# Design review: an antibody Fv against a putative redox-active bacterial protein

The binder covers a mostly helical face of the target, a bacterial putative redox-active protein (C_GCAxxG_C_C). That face mixes charged side chains, small hydroxyl-bearing residues and a greasy patch.

Target: MNERIKKAVENYTSGYNCAQSILCAYSSTIGMTESEAYRLAEGFGSGMGGLQETCGAVSGMFTVLSYLNSDGTPGSKKTRGITYKKVRDSAGKFKDLYGSLICREILLNNDGIGCVKKVEDAAKILELFLADSQKDKVSPSEKAVNE

Starting design: VH: DVQLQESGPSLVKPSQTLSLTCSVTGDVDSIDQVSWIRKFPGNRLEYMGYVTIFGFTGYNPSLKSRISITRDTSKNQYYLDLNSVTTEDTATYYCANADLSYWGQGTLVTVSA VL: DIVLTQSPATLSVTPGNSVSLSCRASQSIGSWLHWYQQKSHESPRLLIKYASKLDSGIPSRFSGSGSGTDFTLSINSVETEDFGMYFCQQSDRYPLTFGGGTKLEIK

The predicted pose of the binder on its target:
């Protein structure tokens, strides 16, 4: 059960940024190729393009939760409330560990080397929410039908 | 250590539905997604599609609306249905994990009158 | 769909010699290219992932290189157990696709 967490950590040590580390490790659970996840997440590293705003591990976690819980229906608001709740709850757990979601506030010791631990912890938090989602068994729209 | 194994009929008549089961044993929690792949006579491999443990699916456009991939998480089983088969669907069918690093042993399905 | 073209279709080699197998993609796939071996009556076996990363348990005589559109699998000092089919496979986008294969056979 820790294979996705292990993959996320290995991604980071292999040169992925924090956001890519998370989203790529979870891409197979949402039907996205690792290549697509890598491209999608690239801009969110180092607190979004290096701005040191929202932590990339947090952005990756939110992206997985958003994708998993949304019904994907244009104009629909049916799943928005549930998606926002899961995002807020996961953010709360991350704040319990780090005091903030903001990269520059977390990096009080003035280096980015701590991202490995943040990636690992974001993945652990995400696993708690994925277990709940399996119980709910929400089925998303079919992908890759191209005619 | 995870094992995948295909099962189902070895002979299907044209116009019928081919139905196969992939049973996952061992470290079943390591499986996020099951893919189906087939190998035609002449050694050509074709990726057919996938289903994730959360029910997301993706299908090869070459199979159009003939394919359905489903799962039963309580049984750790994944299912392939291919409708309206022809002799051109004769192949060895495999199930595999997401990154195609673990494969079942394959099952030959012959479509013949 | 991304077409992967493998060459040669058949490669005859004397054990102990080295060989290189080619895979060309119809468009750039970065390093999202993987290599498989399949022997008669067996399932495909992953050898190389991400163009150049050796899978666990695979002998070091296997190596991979390339990026973009041109990729190579190299087998240094071929052994008798290496004969069989070799396939490349891309994971850059769905549907995943395979090359047509190279048969490695004894000379």
């Amino acid at each position: 059960m820790n294979e996705r967490i292990k993959k996320a950590v290995e991604n980071y040590t292999s040169g992925y940024n924090c956001a890519q580390s998370i989203l790529c490790a979870y891409s197979s659970t949402i039907g996205m190729t690792e290549s697509e996840a890598y491209r999608l997440a690239e801009g969110f590293g180092s607190g979004m393009g290096g701005l040191q705003e929202t932590c990339g591990a947090v952005s990756g976690m939110f992206t997985v939760l958003s994708y998993l819980n949304s019904d994907g229906t244009p104009g629909s608001k049916k799943t928005r409330g549930i998606t926002y709740k899961k995002v807020r709850d996961s953010a709360g757990k991350f704040k319990d560990l780090y005091g903030s979601l903001i990269c520059r506030e977390i990096l009080l010791n003035n280096d980015g080397i701590g991202c490995v631990k943040k990636v690992e912890d974001a993945a652990k938090i995400l696993e708690l929410f994925l277990a709940d989602s399996q119980k709910d068994k929400v089925s998303p729209s079919e992908k890759a039908v191209n005619e | 250590d995870v094992q995948l194994q295909e099962s189902g009929p070895s002979l299907v008549k044209p116009s019928q539905t081919l139905s196969l089961t992939c049973s996952v044993t061992g470290d079943v929690d390591s499986i996020d997604q099951v893919s189906w792949i087939r190998k035609f006579p002449g050694n050509r491999l074709e990726y057919m599609g996938y289903v994730t443990i959360f029910g997301f699916t993706g299908y090869n456009p070459s199979l159009k609306s003939r394919i359905s991939i489903t799962r039963d998480t309580s049984k750790n089983q994944y299912y392939l249905d291919l409708n309206s088969v022809t002799t051109e669907d004769t192949a060895t069918y495999y199930c595999a994990n997401a990154d195609l690093s673990y494969w079942g042993q394959g099952t030959l399905v012959t479509v013949s009158a | 769909d991304i077409v992967l073209t493998q060459s040669p279709a058949t490669l005859s080699v004397t054990p102990g010699n080295s060989v290189s197998l080619s895979c060309r993609a119809s468009q750039s796939i970065g390093s999202w290219l993987h290599w498989y071996q399949q022997k008669s009556h067996e399932s495909p076996r992953l050898l190389i992932k991400y163009a150049s990363k050796l899978d666990s348990g695979i002998p070091s005589r296997f190596s991979g290189s390339g990026s973009g559109t041109d990729f190579t699998l190299s087998i240094n000092s071929v052994e008798t157990e290496d004969f069989g089919m070799y396939f490349c496979q891309q994971s850059d986008r769905y549907p995943l696709t395979f090359g047509g294969g190279t048969k490695l056979e004894i000379k």

VH spans most of the site. Its CDR-H1 lies by the target's E3, R4, S28 and T29, and its CDR-H2 runs from T29 and G31 to the greasy patch of I30, Y67, L68 and L130. VL covers the neighboring edge, with W32 and Y50 near E34 and D92 and Y94 near T33. Every pose and binding effect described here is a computed estimate, and only experiments could confirm it. Each variant is compared with the template, the best design so far, which is at first the starting design. Residues are numbered sequentially along each chain.

## VH G55D with VL W32Q

In CDR-H2, G55 only grazes the target's P140. In CDR-L1, W32 packs against E34, S35 and Y38 and hydrogen-bonds to S35. The variant swaps in an acid and a polar amide. It comes out far behind in the prediction, and the template stays. Neither new residue has a reliable placement. Losing the broad aromatic surface of W32 is a plausible cause, but G55D may contribute.

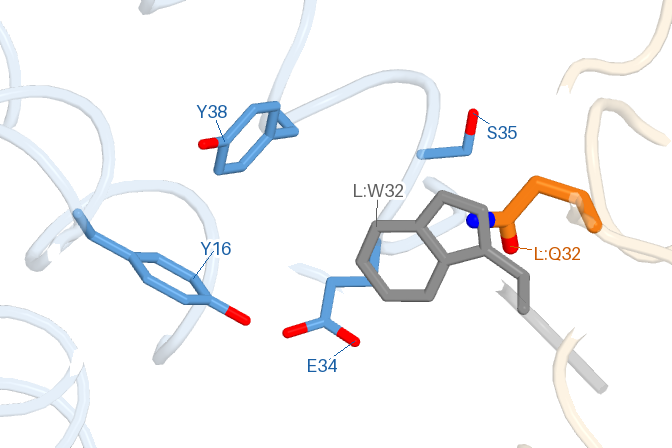
VL W32Q near target residues Y16, E34, S35 and Y38, with the old side chain gray, the new one orange and the target's residues blue. The close-ups each come from a single predicted structure, whose polar contacts are dashed; the description keeps to bonds found in a majority of the models.

## VH F54V with VL R93S

F54, in CDR-H2, packs against the target's T29, L68, L130, S133 and Q134. R93, in CDR-L3, has only a marginal contact with T33. The swaps shorten both side chains. By the score the variant is level with the template, which is kept. V54 still packs on T29, L68 and S133, while S93 remains marginal. The pose shifts, and VL D92 gains a salt bridge with R39. Valine probably keeps enough hydrophobic bulk to serve here.

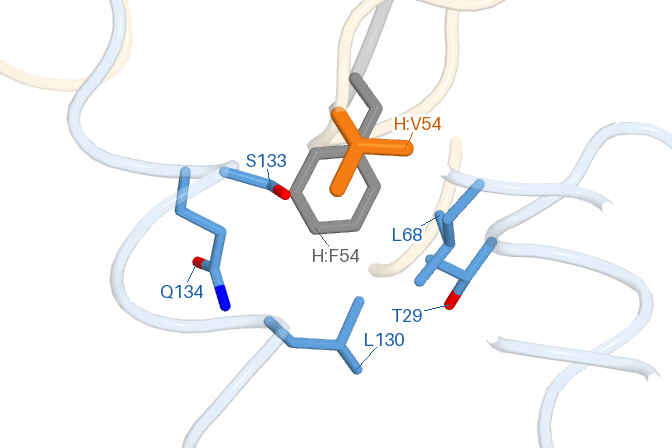
VH F54V with target residues T29, L68, L130, S133 and Q134.

## VH S30A with VH T52Q

S30, in CDR-H1, lightly touches the target's E3. T52, in CDR-H2, packs on T29, and its side chain hydrogen-bonds to the T29 backbone. The variant removes one hydroxyl and replaces the other with a longer amide. It is predicted to diminish binding severely, so the template is unchanged. The model gives no dependable position for either new residue. Glutamine may simply be too long for the place threonine fills.

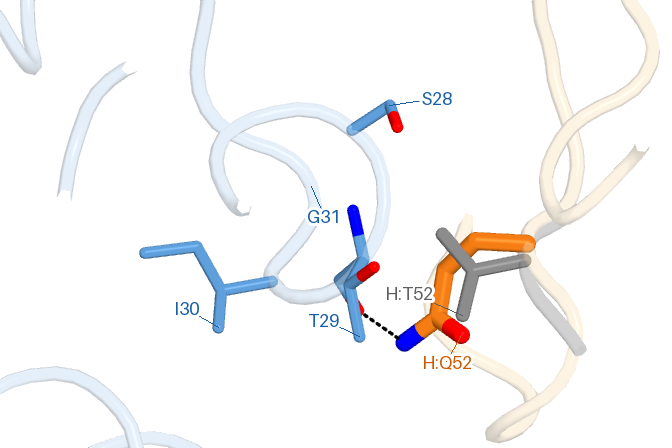
VH T52Q beside target residues S28, T29, I30 and G31.

## VH F54G with VH G58H

This variant returns to F54 and its packing on T29, L68, L130, S133 and Q134, now removing the side chain altogether. G58, also in CDR-H2, has no lasting contact with the target and becomes histidine. The variant is far inferior by the score and is not carried forward. The predicted interface loses its definition. Glycine offers no hydrophobic surface to replace phenylalanine, a likely reason, though G58H is not separately tested.

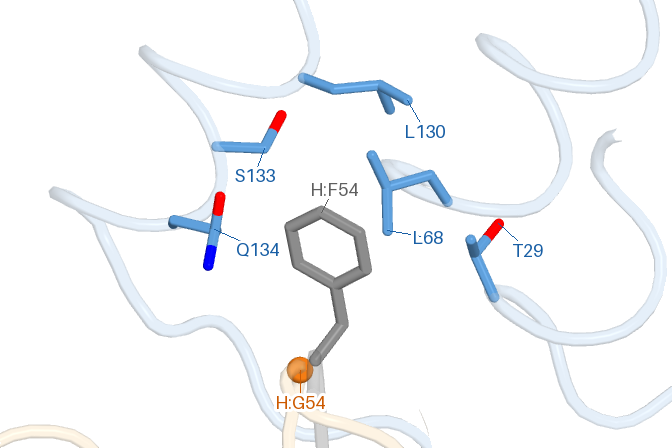
VH F54G laid onto the earlier design's pose, with target residues T29, L68, L130, S133 and Q134.

## VH T52S with VH F56I

T52 packs on the target's T29 and hydrogen-bonds to its backbone. Nearby in CDR-H2, F56 packs on I30, Y67 and L68. Both swaps go to smaller residues of similar character. The predicted effect is close to neutral, and the template stays. S52 keeps both T29 contacts, whereas I56 holds only I30. VH D32 stops packing on S28, and VL D92 gains a salt bridge with R39. Serine probably works because it keeps the hydroxyl in a small side chain.

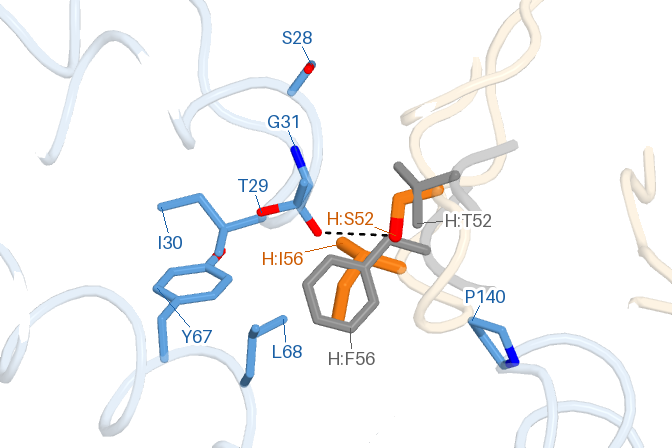
VH T52S and F56I with target residues S28, T29, I30, G31, Y67, L68 and P140.

## VH D29T with VH S30Y

Both positions are in CDR-H1. D29 has no steady contact with the target, and S30 merely skims E3. The variant exchanges an acid for a neutral hydroxyl residue and a small side chain for a large aromatic one. It comes out ahead in the prediction and becomes the new template. Y30 now packs on E3, T29 lightly touches it, and VL D92 gains a salt bridge with R39. Less negative charge near E3 and more contact area may both help; the pair cannot be separated.

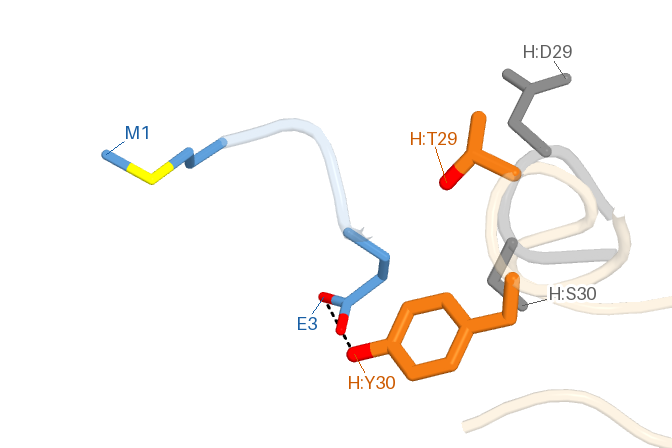
VH D29T and S30Y near target residues M1 and E3.

## VH D32N with VL W32F

VH D32, in CDR-H1, forms a salt bridge with the target's R4, hydrogen-bonds to S28 and packs on R4, S28 and T29. VL W32 packs on E34, S35 and Y38 and hydrogen-bonds to S35. The variant is expected to reduce affinity, and the template stays. N32 retains the packing and hydrogen-bonds to R4 and S28, but has no charge for a salt bridge. F32 loses Y38 and the S35 hydrogen bond, and VL Y50 loses one to K7. Phenylalanine's smaller, purely nonpolar ring is a likely weakness.

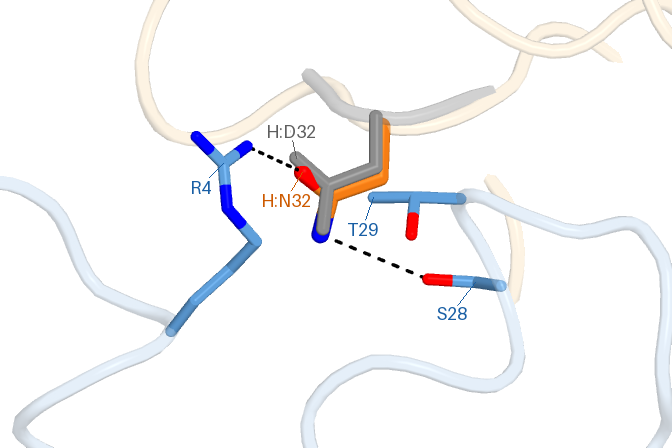
VH D32N with target residues R4, S28 and T29.

## VH T52Y with VL Y94P

T52 again starts with its packing on T29 and its hydrogen bond to that residue's backbone. Y94, in CDR-L3, packs on T33. One swap adds a large ring and the other removes one. The variant falls far behind in the prediction, leaving the template in place. Neither replacement can be placed with confidence. Tyrosine is much bulkier than threonine and may not fit at position 52, but Y94P could also be to blame.

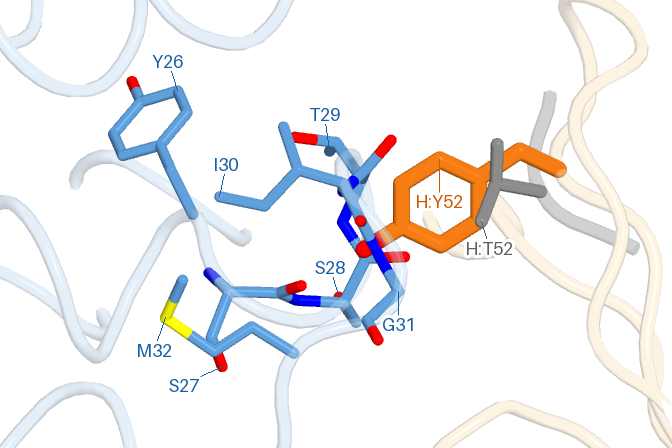
VH T52Y laid onto the earlier design's pose, with target residues Y26, S27, S28, T29, I30, G31 and M32.

## VH D32E with VH F56I

D32 pairs with the target's R4 and also contacts S28 and T29; F56 packs on I30, Y67 and L68. The variant lengthens the acid and trades the aromatic ring for a branched aliphatic chain. Its predicted effect is negative, and the template is retained. E32 keeps the R4 salt bridge and packing but loses S28 and T29. I56 loses L68. In VL, Y94 gains packing on M32, while W32 loses Y38 and Y50 loses its K7 hydrogen bond. The longer acid seems to suit this spot less well.

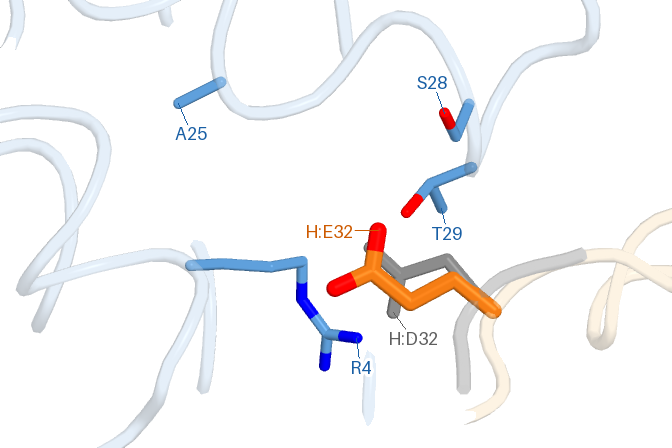
VH D32E near target residues R4, A25, S28 and T29.

## VH I53F with VH A98G

I53, in CDR-H2, lightly touches the target's R4 and Q134. A98, in CDR-H3, just reaches S28. The variant enlarges the first and trims the second. It is predicted to diminish binding greatly, so nothing is carried forward. F53 does pack on Q134, and G98 still just reaches S28. But the pose shifts: T52 loses its hydrogen bond to the T29 backbone, and D32 trades its S28 hydrogen bond for ones to T29. The larger ring may disturb its neighbors more than its own contact repays.

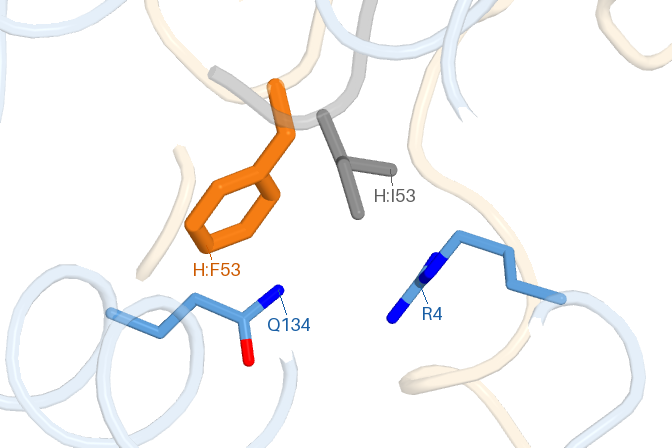
VH I53F with target residues R4 and Q134.

## VH D32N with VH D99Y

D32 has its salt bridge to the target's R4, its S28 hydrogen bond and its packing on R4, S28 and T29. D99, in CDR-H3, has no steady contact with the target. This variant is superior by the score and becomes the template. N32 keeps the packing and hydrogen-bonds to R4 and S28. The pose shifts, and Y99 packs on K7 and E34. That new aromatic contact is a plausible source of the gain, although D32N comes with it.

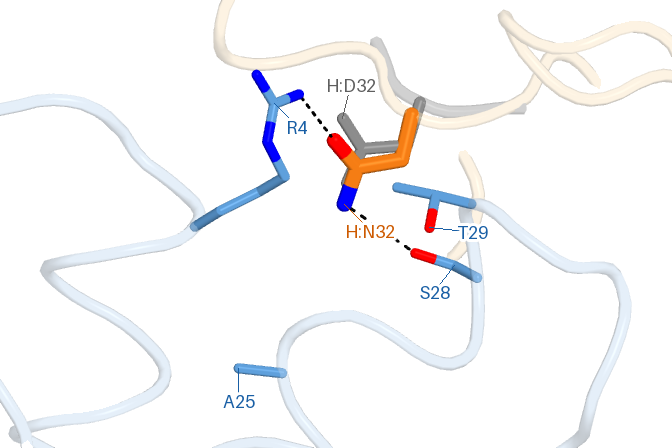
VH D32N, from the pair with D99Y, beside target residues R4, A25, S28 and T29.

## VH Y99E with VL W32Y

Y99 packs on the target's K7 and E34. VL W32 packs on E34, S35 and Y38, with a hydrogen bond to S35. The swaps put an acid in CDR-H3 and a smaller aromatic in CDR-L1. The variant is far behind the template in the prediction, and the template stays. No trustworthy arrangement emerges for either residue. Glutamate could meet repulsion from E34 and gives up the aromatic surface, but W32Y may share the blame.

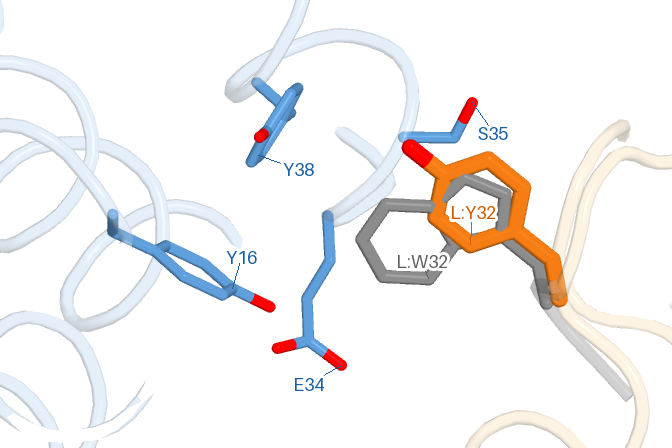
VL W32Y laid onto the earlier design's pose, with target residues Y16, E34, S35 and Y38.

## VH V28P with VL L96F

Neither V28, in CDR-H1, nor L96, in CDR-L3, has a steady contact with the target. The variant introduces a rigid proline and a larger aromatic residue. It is predicted to boost binding, and both swaps enter the template. Their own contacts are slight: P28 with R4, F96 with T33. Elsewhere in VH, the T29 side chain gains a hydrogen bond to the E3 backbone, N32 gains one to the A25 backbone, and I53 packs on T29. The benefit therefore looks indirect, and its source within the pair is unresolved.

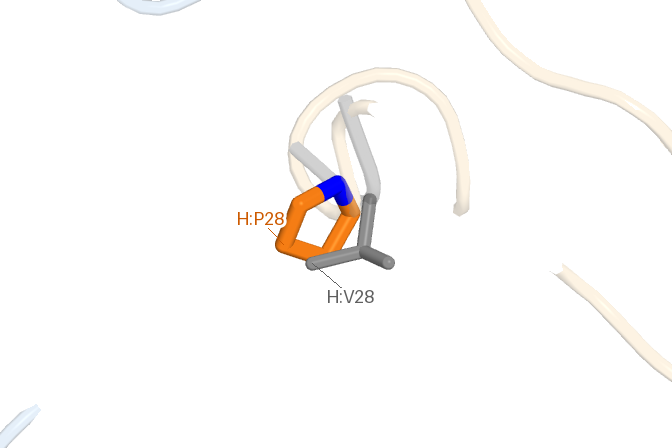
VH V28P, with no target residue close enough to be drawn.

## VH T29L with VH F56R

T29 now packs on the target's N2 and hydrogen-bonds to the E3 backbone. F56 packs on I30, Y67 and L68. The variant puts a greasy side chain in the first position and a charged one in the second. It is inferior by the score, and the template holds. L29 only grazes N2 and R4. R56 packs on I30 and Y67 and hydrogen-bonds to the backbones of Y67 and L68. N32 loses its A25 hydrogen bond, and I53 its T29 packing. Leucine cannot make threonine's side-chain hydrogen bond, a likely part of the cost.

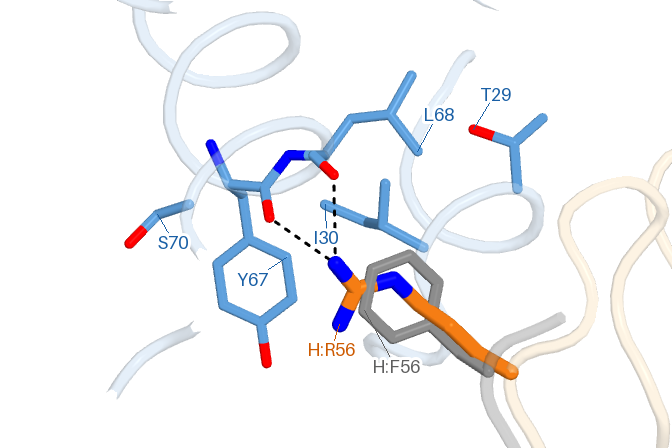
VH F56R with target residues T29, I30, Y67, L68 and S70.

## VH N32Q with VH Q33T

In CDR-H1, N32 hydrogen-bonds to the target's R4 and S28 and to the A25 backbone, and packs on R4, S28 and T29. Its neighbor Q33 packs on S28 and hydrogen-bonds to its backbone. The variant lengthens one side chain and shortens the other. It is expected to reduce affinity sharply, and the template stays. Q32 gains hydrogen bonds to T29 but loses those to R4 and S28; T33 keeps its hydrogen bond but not its packing. T29 loses its E3 hydrogen bond, and I53 its T29 packing. The altered side-chain lengths probably upset a closely fitted loop.

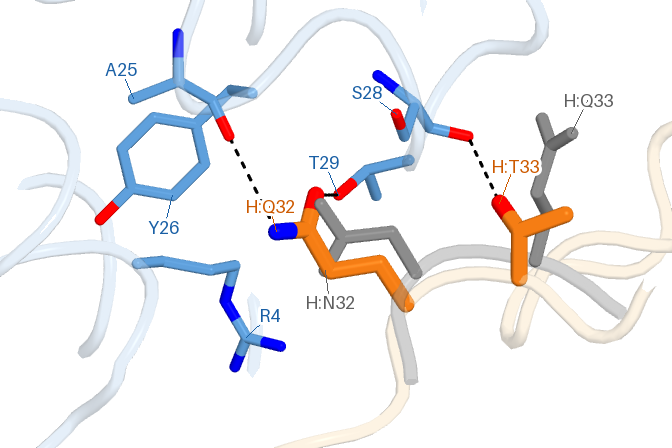
VH N32Q and Q33T near target residues R4, A25, Y26, S28 and T29.

## VH I53P with VL Y50R

VH I53 packs on the target's T29. VL Y50, in CDR-L2, packs on E34 and hydrogen-bonds to K7 and E34. The swaps bring in a rigid proline and a positive charge. The variant comes out far behind in the prediction and is not adopted. P53 just touches Q134, and R50 just touches Y16. VH T29 and N32 also lose their hydrogen bonds to the E3 and A25 backbones. Arginine may be repelled by K7, though I53P could matter as much.

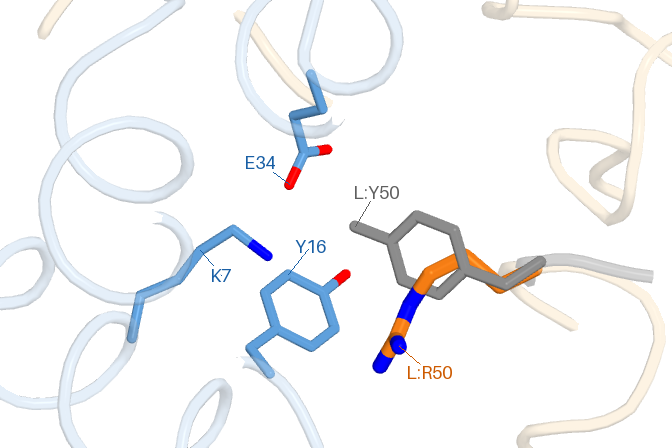
VL Y50R with target residues K7, Y16 and E34.

## The design that leads overall

The best design is the template that carries VH V28P, D29T, S30Y, D32N and D99Y with VL L96F. It is predicted to bind far better than the starting design, and its modelled interface is well defined.

Final design: VH: DVQLQESGPSLVKPSQTLSLTCSVTGDPTYINQVSWIRKFPGNRLEYMGYVTIFGFTGYNPSLKSRISITRDTSKNQYYLDLNSVTTEDTATYYCANAYLSYWGQGTLVTVSA VL: DIVLTQSPATLSVTPGNSVSLSCRASQSIGSWLHWYQQKSHESPRLLIKYASKLDSGIPSRFSGSGSGTDFTLSINSVETEDFGMYFCQQSDRYPFTFGGGTKLEIK

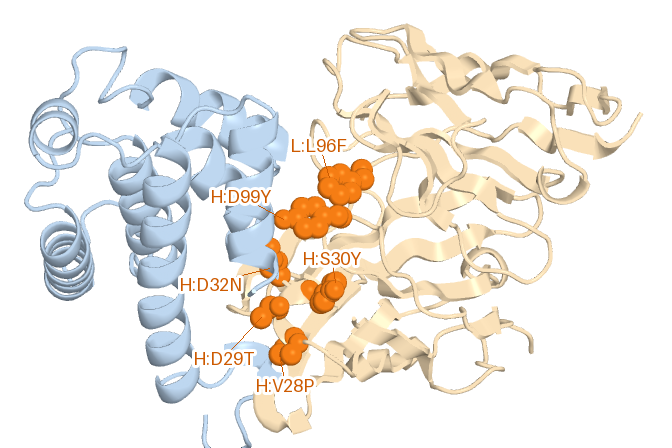
The whole final complex, with the target pale blue, the binder pale orange and the side chains that differ from the start shown as orange spheres.

## What this target wants from a binder

The predictions favor a VH that follows the target's surface closely, with VL aromatics securing the edge. Every variant changes two residues, so these lessons are tendencies, not isolated effects.

In CDR-H2, position 52 favors a small hydroxyl side chain against T29: serine holds level, while the pairs with glutamine and tyrosine fall far behind. Position 54 wants hydrophobic volume for the patch around L68; valine suffices, but the pair with glycine does not. At 56, phenylalanine is the safest choice, since isoleucine is level in one pair and behind in another, and arginine also sits in a losing pair. Isoleucine at 53 is best kept, as the pairs with phenylalanine and proline both fare badly.

In CDR-H1, threonine at 29 and tyrosine at 30 suit the surface by E3, where added acid is best avoided. Position 32 favors a short polar side chain near R4 and S28. Asparagine appears in both a losing and a winning pair, while the longer glutamate and glutamine appear only in losing ones. Q33 is worth keeping beside S28.

In CDR-H3, tyrosine at 99 suits K7 and E34, and glutamate looks risky there. In VL, keep W32 against E34, S35 and Y38, because the pairs with glutamine, phenylalanine and tyrosine all lose ground. Keep Y50 near K7 and E34 rather than adding positive charge, and keep Y94 by T33, though each of these two rests on a single paired test. VH P28 and VL F96 are supported only as a pair, with little direct contact to explain their benefit.